# Shaping a minibinder against a plant cystatin domain

The target was a cystatin domain-containing protein from the Fagaceae, the beech and oak family. The binding site lay along the face and edge of its β-sheet, beside a helix, where hydrophobic side chains sat among arginines and lysines.

Target sequence: MKAQKYCYYLFLLTLLILPIYATDFGGKPGVRGKHGWKPIKNIKDPYVKGIADFALFESNKRLHFNLLFEGVLRGQTRSSNGTYFRLVVAAKNGAHIRNYRTVVFEQPWADLRKLVYLIAFKKH

The starting minibinder, 79 residues long: QLFEASDDPKEQKAAIKGYIRYRLREAGVKNVDKLDIEVVPPPGLTPAELGELADDDDLEEQARQVLAEMAAEEAEEEQ

Structure prediction before any mutation:
Amino acid sequence: MKAQKYCYYLFLLTLLILPIYATDFGGKPGVRGKHGWKPIKNIKDPYVKGIADFALFESNKRLHFNLLFEGVLRGQTRSSNGTYFRLVVAAKNGAHIRNYRTVVFEQPWADLRKLVYLIAFKKH
Amino acid sequence: QLFEASDDPKEQKAAIKGYIRYRLREAGVKNVDKLDIEVVPPPGLTPAELGELADDDDLEEQARQVLAEMAAEEAEEEQ
């Protein structure tokens, strides 16, 4: 119970930030906020594929997966002392293609590229 | 800060999964507990990074798609 209190504090900090952004909703139910995120117009840009390849390579290394790139379906970028790429990447996992949501941050001038997360939903 | 006090990777991963489930439930998604959430362990998300991820509509869309596929499969098995 008390160890989970710190996880709840992490949630509470997130919820405090969310109301600040929620004031931009203007009462719209389920409206997606896109403040600061810019759609990638050329989703087939080789640079974007490079970001997706990096995300899959890091995921394969960390989880011993063999995800095989199939395509980038859509994504956005956000500038914040560097560039965040937020992508939906189709990748083959065994016999099936699944969609993976991933965020990669980079600062090219610092030779820095970091997998922030890669997330997929699976059936039980 | 909370992240420093909870530097156990398992707790950080659980917090991210819990946050995702909370956001899905807030959006009205049902049966969120039936989803497995696979997360590549982050190197330690800051509150600012979590705040920037709070607005990820594509994550909700993916969850709804998986749940819809599960429901369709259950309906076919019952026929």

All structures and effects on binding described here were computed, and none was measured.

In the starting model, the binder's strand paired with the edge of the target's sheet, while its helices covered the face around target Tyr117, Ile119 and Phe121. Each design was made from, and compared with, the best one so far, called the reference. All mutations were in the binder.

## Design 1: Asparagine in place of Leu35

Leu35, in the loop before the binder's strand, rested against target Phe121. With asparagine there, predicted affinity was lower, and the starting design remained the reference. The variant could not be placed reliably on the target, but a polar amide was probably a poorer partner than leucine for an aromatic ring.

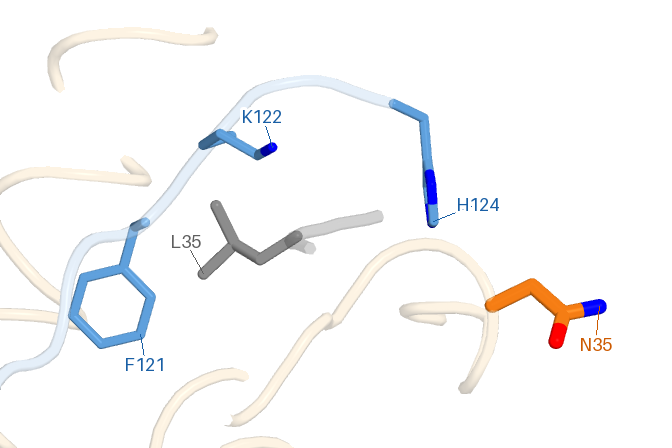
Asparagine (orange) in place of Leu35 (gray), overlaid on the earlier pose, with target Phe121, Lys122 and His124 in blue. These views use one predicted model apiece and draw its polar contacts as dashes; the text counts only contacts that most of the models share.

## Design 2: Serine in place of Gln62

On the binder's third helix, Gln62 lay against target Arg101 and Phe121. Serine was predicted to strengthen binding greatly, and this design became the reference.

Ser62 hydrogen-bonded to target Arg101 and still touched Phe121. The whole binder also shifted: its Leu53 moved from target Tyr117 to Trp37, its Leu50 took over at Tyr117, and its Pro42 reached target Leu115. Salt bridges from binder Glu49 and Asp56 were lost. The benefit may have come from this reseating as much as from the serine's own bond.

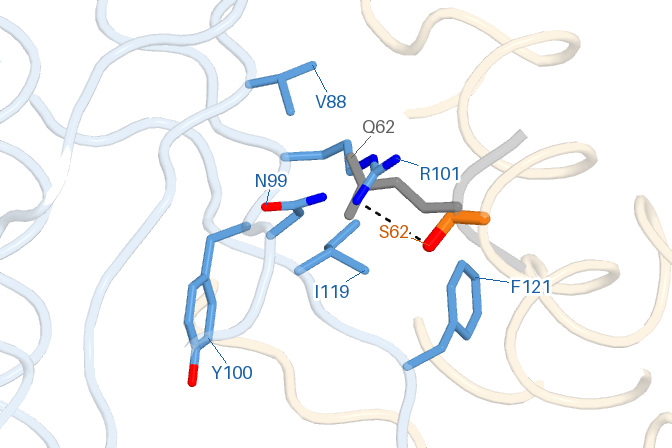
Serine in place of Gln62, with target residues including Arg101, Ile119 and Phe121.

## Design 3: Arginine in place of Ile37

Ile37 projected from the binder's strand onto target Phe121. Arginine was predicted to destabilize the complex severely and was dropped. No dependable pose emerged, plausibly because a long, charged side chain was hard to accommodate in the hydrophobic cluster around that ring.

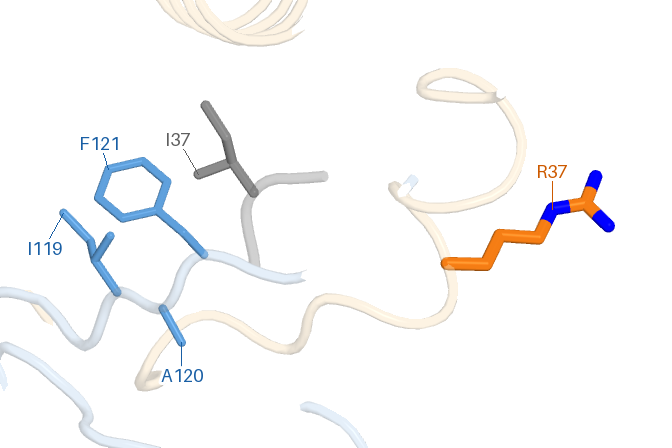
Arginine in place of Ile37, overlaid on the earlier pose beside target Ile119, Ala120 and Phe121.

## Design 4: Phenylalanine in place of Asp55

Asp55, in the loop between the binder's second and third helices, touched target Arg86. The modelled interface deteriorated sharply with phenylalanine, so aspartate stayed.

The ring found no lasting partner on the target, and contacts changed elsewhere, with binder Val39 leaving target Ile119. A small acidic residue probably suited the neighboring positive charge, and perhaps the loop's shape, better than a bulky aromatic one.

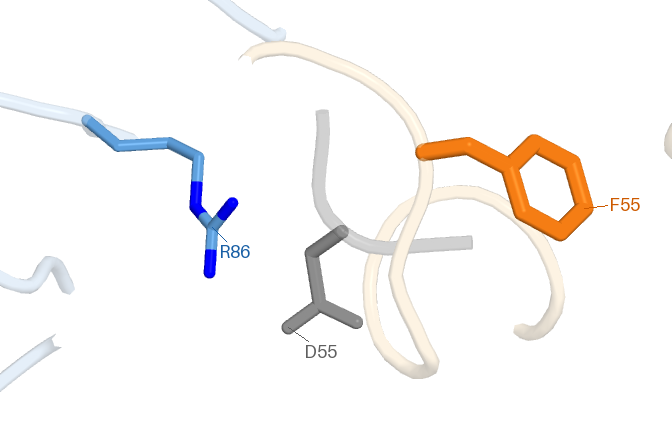
Phenylalanine in place of Asp55, with target Arg86.

## Design 5: Aspartate in place of Val40, alanine in place of Val66

Val40, on the binder's strand, nestled among target Ser59, Leu63, Leu115 and Leu118, and shared a backbone hydrogen bond with Leu118. Val66, on the third helix, touched target Phe121, Lys122 and Lys123.

Predicted affinity was far lower, and both valines were retained. The variant's position on the target was uncertain. Putting a charge among leucines and trimming a hydrophobic contact could each have been costly, but their effects could not be separated.

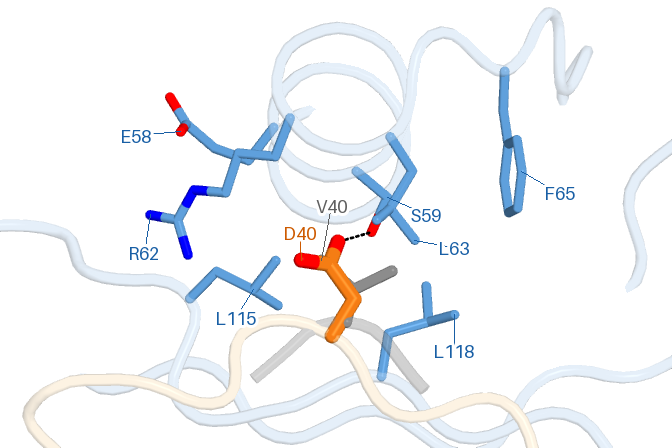
Aspartate in place of Val40, with target residues including Ser59, Leu63, Leu115 and Leu118.

## Design 6: Leucine in place of Ile37

This mutation exchanged the strand's isoleucine, which contacted target Phe121, for its isomer. Predicted affinity was essentially unchanged, and the reference stood. Leucine met the same ring, suggesting that branching mattered little when size and hydrophobicity were preserved.

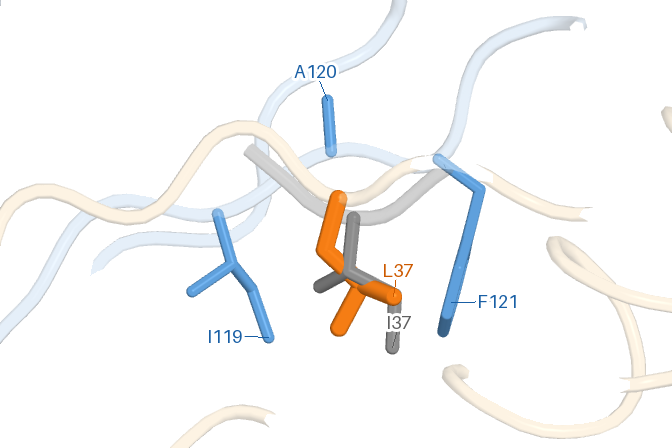
Leucine in place of Ile37, beside target Ile119, Ala120 and Phe121.

## Design 7: Alanine in place of Pro42

Just beyond the binder's strand, the loop residue Pro42 leaned on target Leu115 and Val116. The modelled interface improved with alanine, which joined Ser62 in the new reference.

Ala42 still touched target Val116 and now formed a backbone hydrogen bond with it, while binder Leu45 settled against target Tyr117. Proline has no backbone amide hydrogen to donate. Alanine does, which likely let the binder extend its pairing along the sheet's edge.

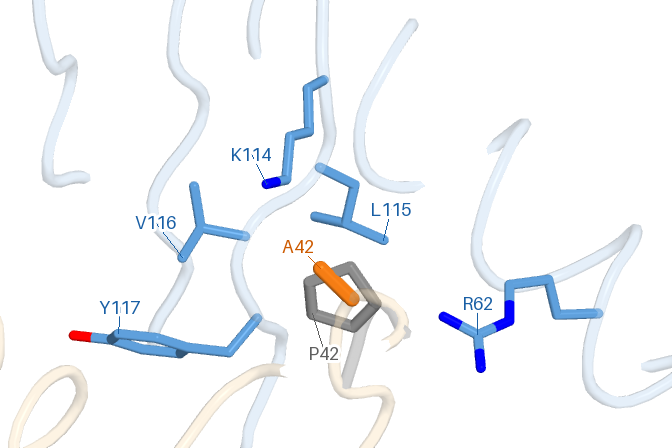
Alanine in place of Pro42, with target residues including Leu115, Val116 and Tyr117.

## Design 8: Tryptophan in place of Ile37

Here the largest aromatic side chain replaced the binder's isoleucine next to target Phe121. The mutation was predicted to weaken binding greatly and was not kept.

Tryptophan still reached target Phe121, but the binder's third helix changed its contacts, gaining some with target Arg98 and Arg101 while its Val66 lost target Lys123. The double ring may have crowded a space suited to a smaller side chain.

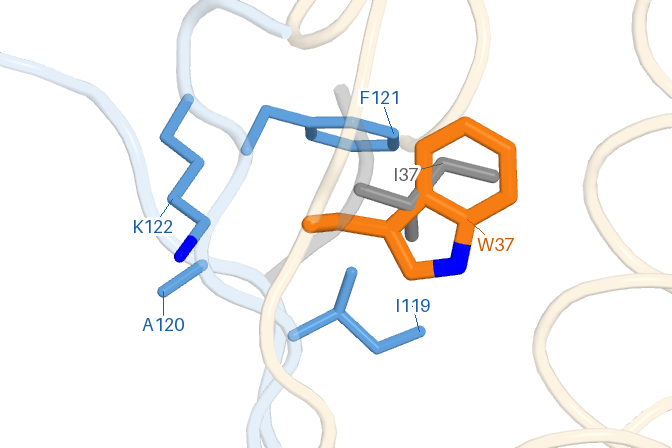
Tryptophan in place of binder Ile37, with target Ile119, Ala120, Phe121 and Lys122.

## Design 9: Glutamate in place of Val40, valine in place of Glu52

In the reference, binder Val40 contacted target Ser59, Leu63 and Leu118, whereas Glu52, on the second helix, only grazed target Arg78. Together the mutations were predicted to destabilize the complex substantially, and neither was carried forward.

Glu40 kept the backbone bond to target Leu118, touched Leu63 and formed a salt bridge with target Arg62. Val52 met target Trp37, Tyr84 and Val103. However, the binder shifted, pulling its Leu45 and Leu50 off target Tyr117 and its Leu24 off Phe121. The lost hydrophobic packing may have outweighed the gains, though neither mutation could be blamed alone.

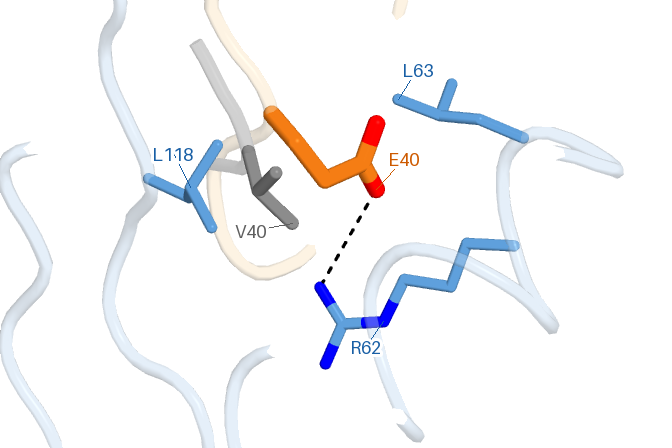
Glutamate in place of Val40, with the earlier binder overlaid on the new pose near target Arg62, Leu63 and Leu118.

## Design 10: Glutamine in place of Ser62

Binder Ser62 hydrogen-bonded to target Arg101 and touched Phe121. Restoring the original glutamine left predicted affinity about level, so the reference kept serine.

Glutamine contacted both residues and hydrogen-bonded to target Arg101 and the backbone of Asn99. Serine's large advantage in Design 2 thus appeared to depend on context. Ala42 was the only sequence difference between the two comparisons, and it may have seated the binder well enough for either residue to serve.

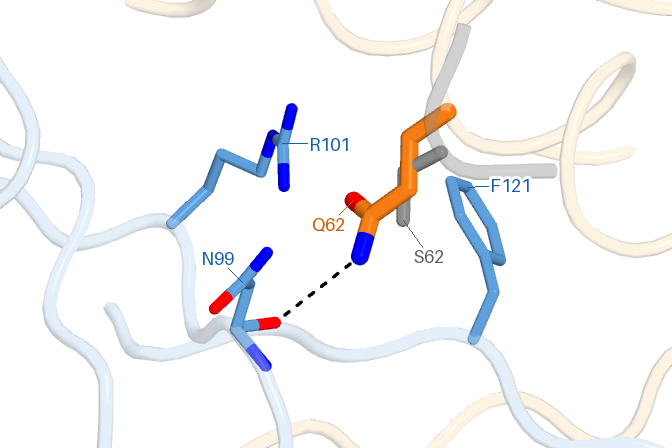
Glutamine in place of Ser62, with target Asn99, Arg101 and Phe121.

## Design 11: Aspartate in place of Glu73

Toward the end of the binder's third helix, Glu73 formed a salt bridge with target Lys123. The modelled interface held steady with aspartate, and the reference did not change. The bridge survived, presumably because the flexible lysine could adjust to a shorter acid.

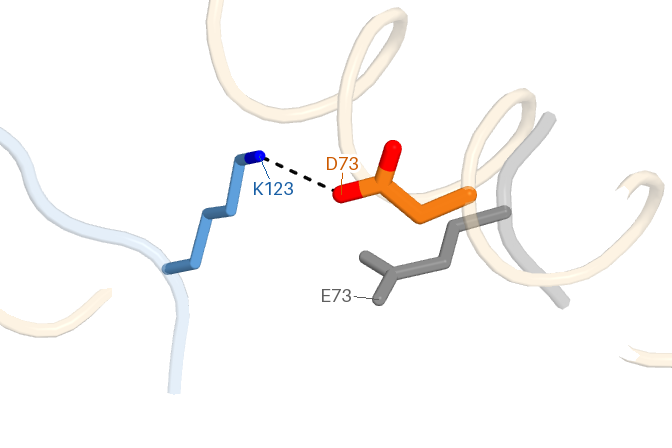
Aspartate in place of Glu73, with target Lys123.

## Design 12: Tyrosine in place of Ile37

This design put a phenol ring where the strand's isoleucine met target Phe121. Predicted affinity was lower, and isoleucine stayed. Tyrosine preserved that contact, so no lost partner explained the decline. Bulk was a plausible cause, since leucine had been tolerated and the larger tryptophan had cost more.

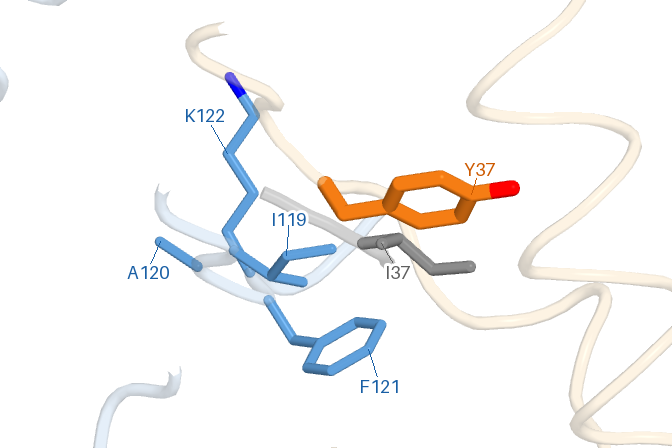
Tyrosine in place of Ile37, with target Ile119, Ala120, Phe121 and Lys122.

## Design 13: Glutamate in place of Leu53

Leu53, on the binder's second helix, sat against target Trp37, Tyr84 and Val103, with its backbone hydrogen-bonded to target Arg86. Glutamate was predicted to weaken binding drastically and was discarded.

It kept the backbone bond and gained a salt bridge with target Arg78, but gave up the hydrophobic patch. An ion pair apparently could not repay the loss of leucine's cover over those nonpolar surfaces.

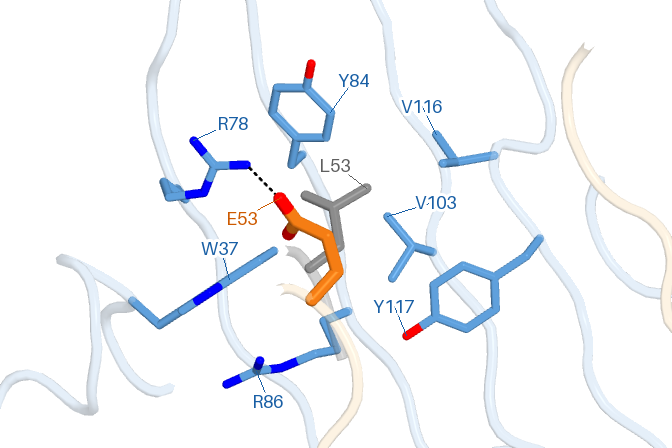
Glutamate in place of Leu53, with target residues including Trp37, Arg78, Tyr84, Arg86 and Val103.

## Design 14: Serine in place of Glu60

Glu60, on the binder's third helix, had no persistent contact with the target. With serine, predicted affinity was much lower, so glutamate remained.

The variant had no trustworthy pose, and interface contacts did not explain the result. Serine favors helices less than glutamate does, so the binder's own fold may have suffered.

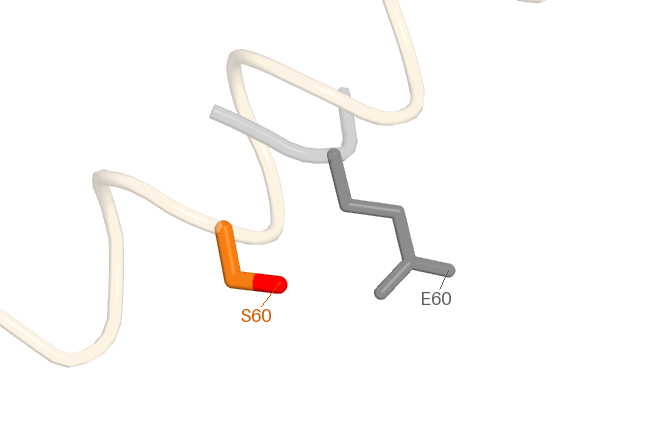
Serine in place of Glu60, overlaid on the earlier pose, with no target residue near enough to show.

## Design 15: Threonine in place of Asp36, aspartate in place of Glu52

Asp36, on the binder's strand, lay against target Lys122 and paired with its backbone, while binder Glu52 just brushed target Arg78. The two mutations were predicted to have little net effect on binding and were not adopted.

Thr36 preserved both interactions, as might be expected where pairing ran through the backbone. Asp52 formed a salt bridge with target Arg78. Elsewhere, binder Glu61 gained a bridge to target Arg101 and binder Glu38 lost its bridge to Lys122. These exchanges may have balanced out or simply mattered little.

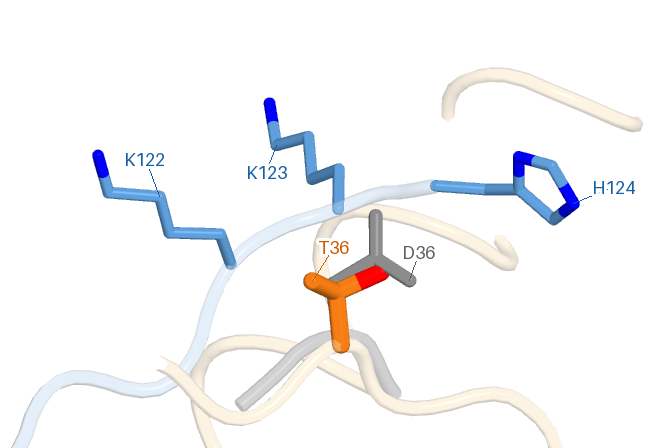
Threonine in place of Asp36, with target Lys122, Lys123 and His124.

## Design 16: Glutamine in place of both Glu49 and Met70

Glu49, on the binder's second helix, had no regular partner on the target, and Met70, on the third, rested on target Lys123. The pair of mutations was predicted to stabilize the complex, and this design became the reference.

Gln49 likewise made no lasting contact. Gln70 stayed against target Lys123, reached His124 and hydrogen-bonded to its backbone, while binder Asp58 gained packing against target Arg101. The new hydrogen bond offered a plausible explanation, but removing the charge at binder position 49 could also have contributed.

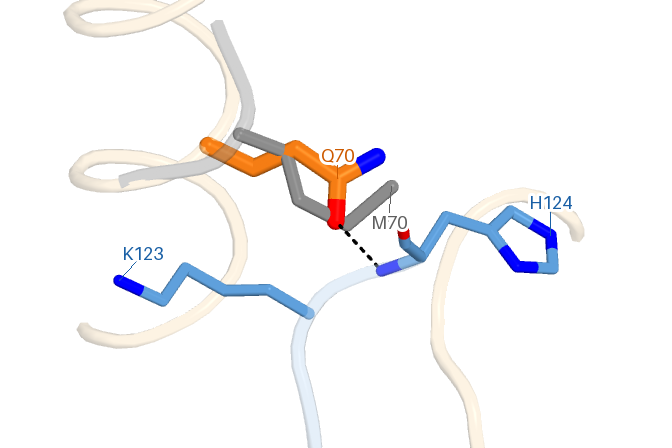
Glutamine in place of Met70, with target Lys123 and His124.

## What this target wants from a binder

Design 16 was the best overall, with a confidently modelled interface and far higher predicted affinity than the start. It carried Ala42, Gln49, Ser62 and Gln70.

Final sequence: QLFEASDDPKEQKAAIKGYIRYRLREAGVKNVDKLDIEVVPAPGLTPAQLGELADDDDLEESARQVLAEQAAEEAEEEQ

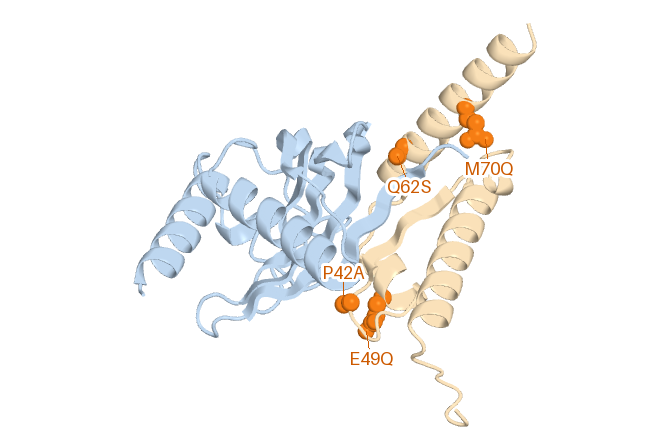
The final complex, with the target in pale blue, the binder in pale orange and the side chains that differ from the start as orange spheres.

The predictions favored a binder that paired with the edge of the target's sheet. The backbone at binder positions 36, 38, 40 and 42 bonded to target Lys122, Ala120, Leu118 and Val116, respectively, and position 42 did better with a residue able to donate a backbone hydrogen bond.

They also favored aliphatic side chains on the target's hydrophobic patches. Binder Leu35, Ile37 and Val66 helped surround target Phe121, with isoleucine or leucine fitting at position 37. Binder Leu53 covered target Trp37, Tyr84 and Val103, and binder Val40 sat against target Leu63 and Leu118, although the two valines were only changed alongside other mutations.

Around these patches, polar and acidic residues suited the basic rim: binder Asp55 by target Arg86, serine or glutamine at position 62 by target Arg101, and either acid at position 73 by target Lys123. Glutamines at binder positions 49 and 70 were favored as a pair.

The predictions argued against polar or charged residues at the hydrophobic contacts, even when a salt bridge was gained, and against aromatic rings at binder positions 37 and 55. They also cautioned against treating a residue such as binder Glu60 as expendable just because it lay outside the interface.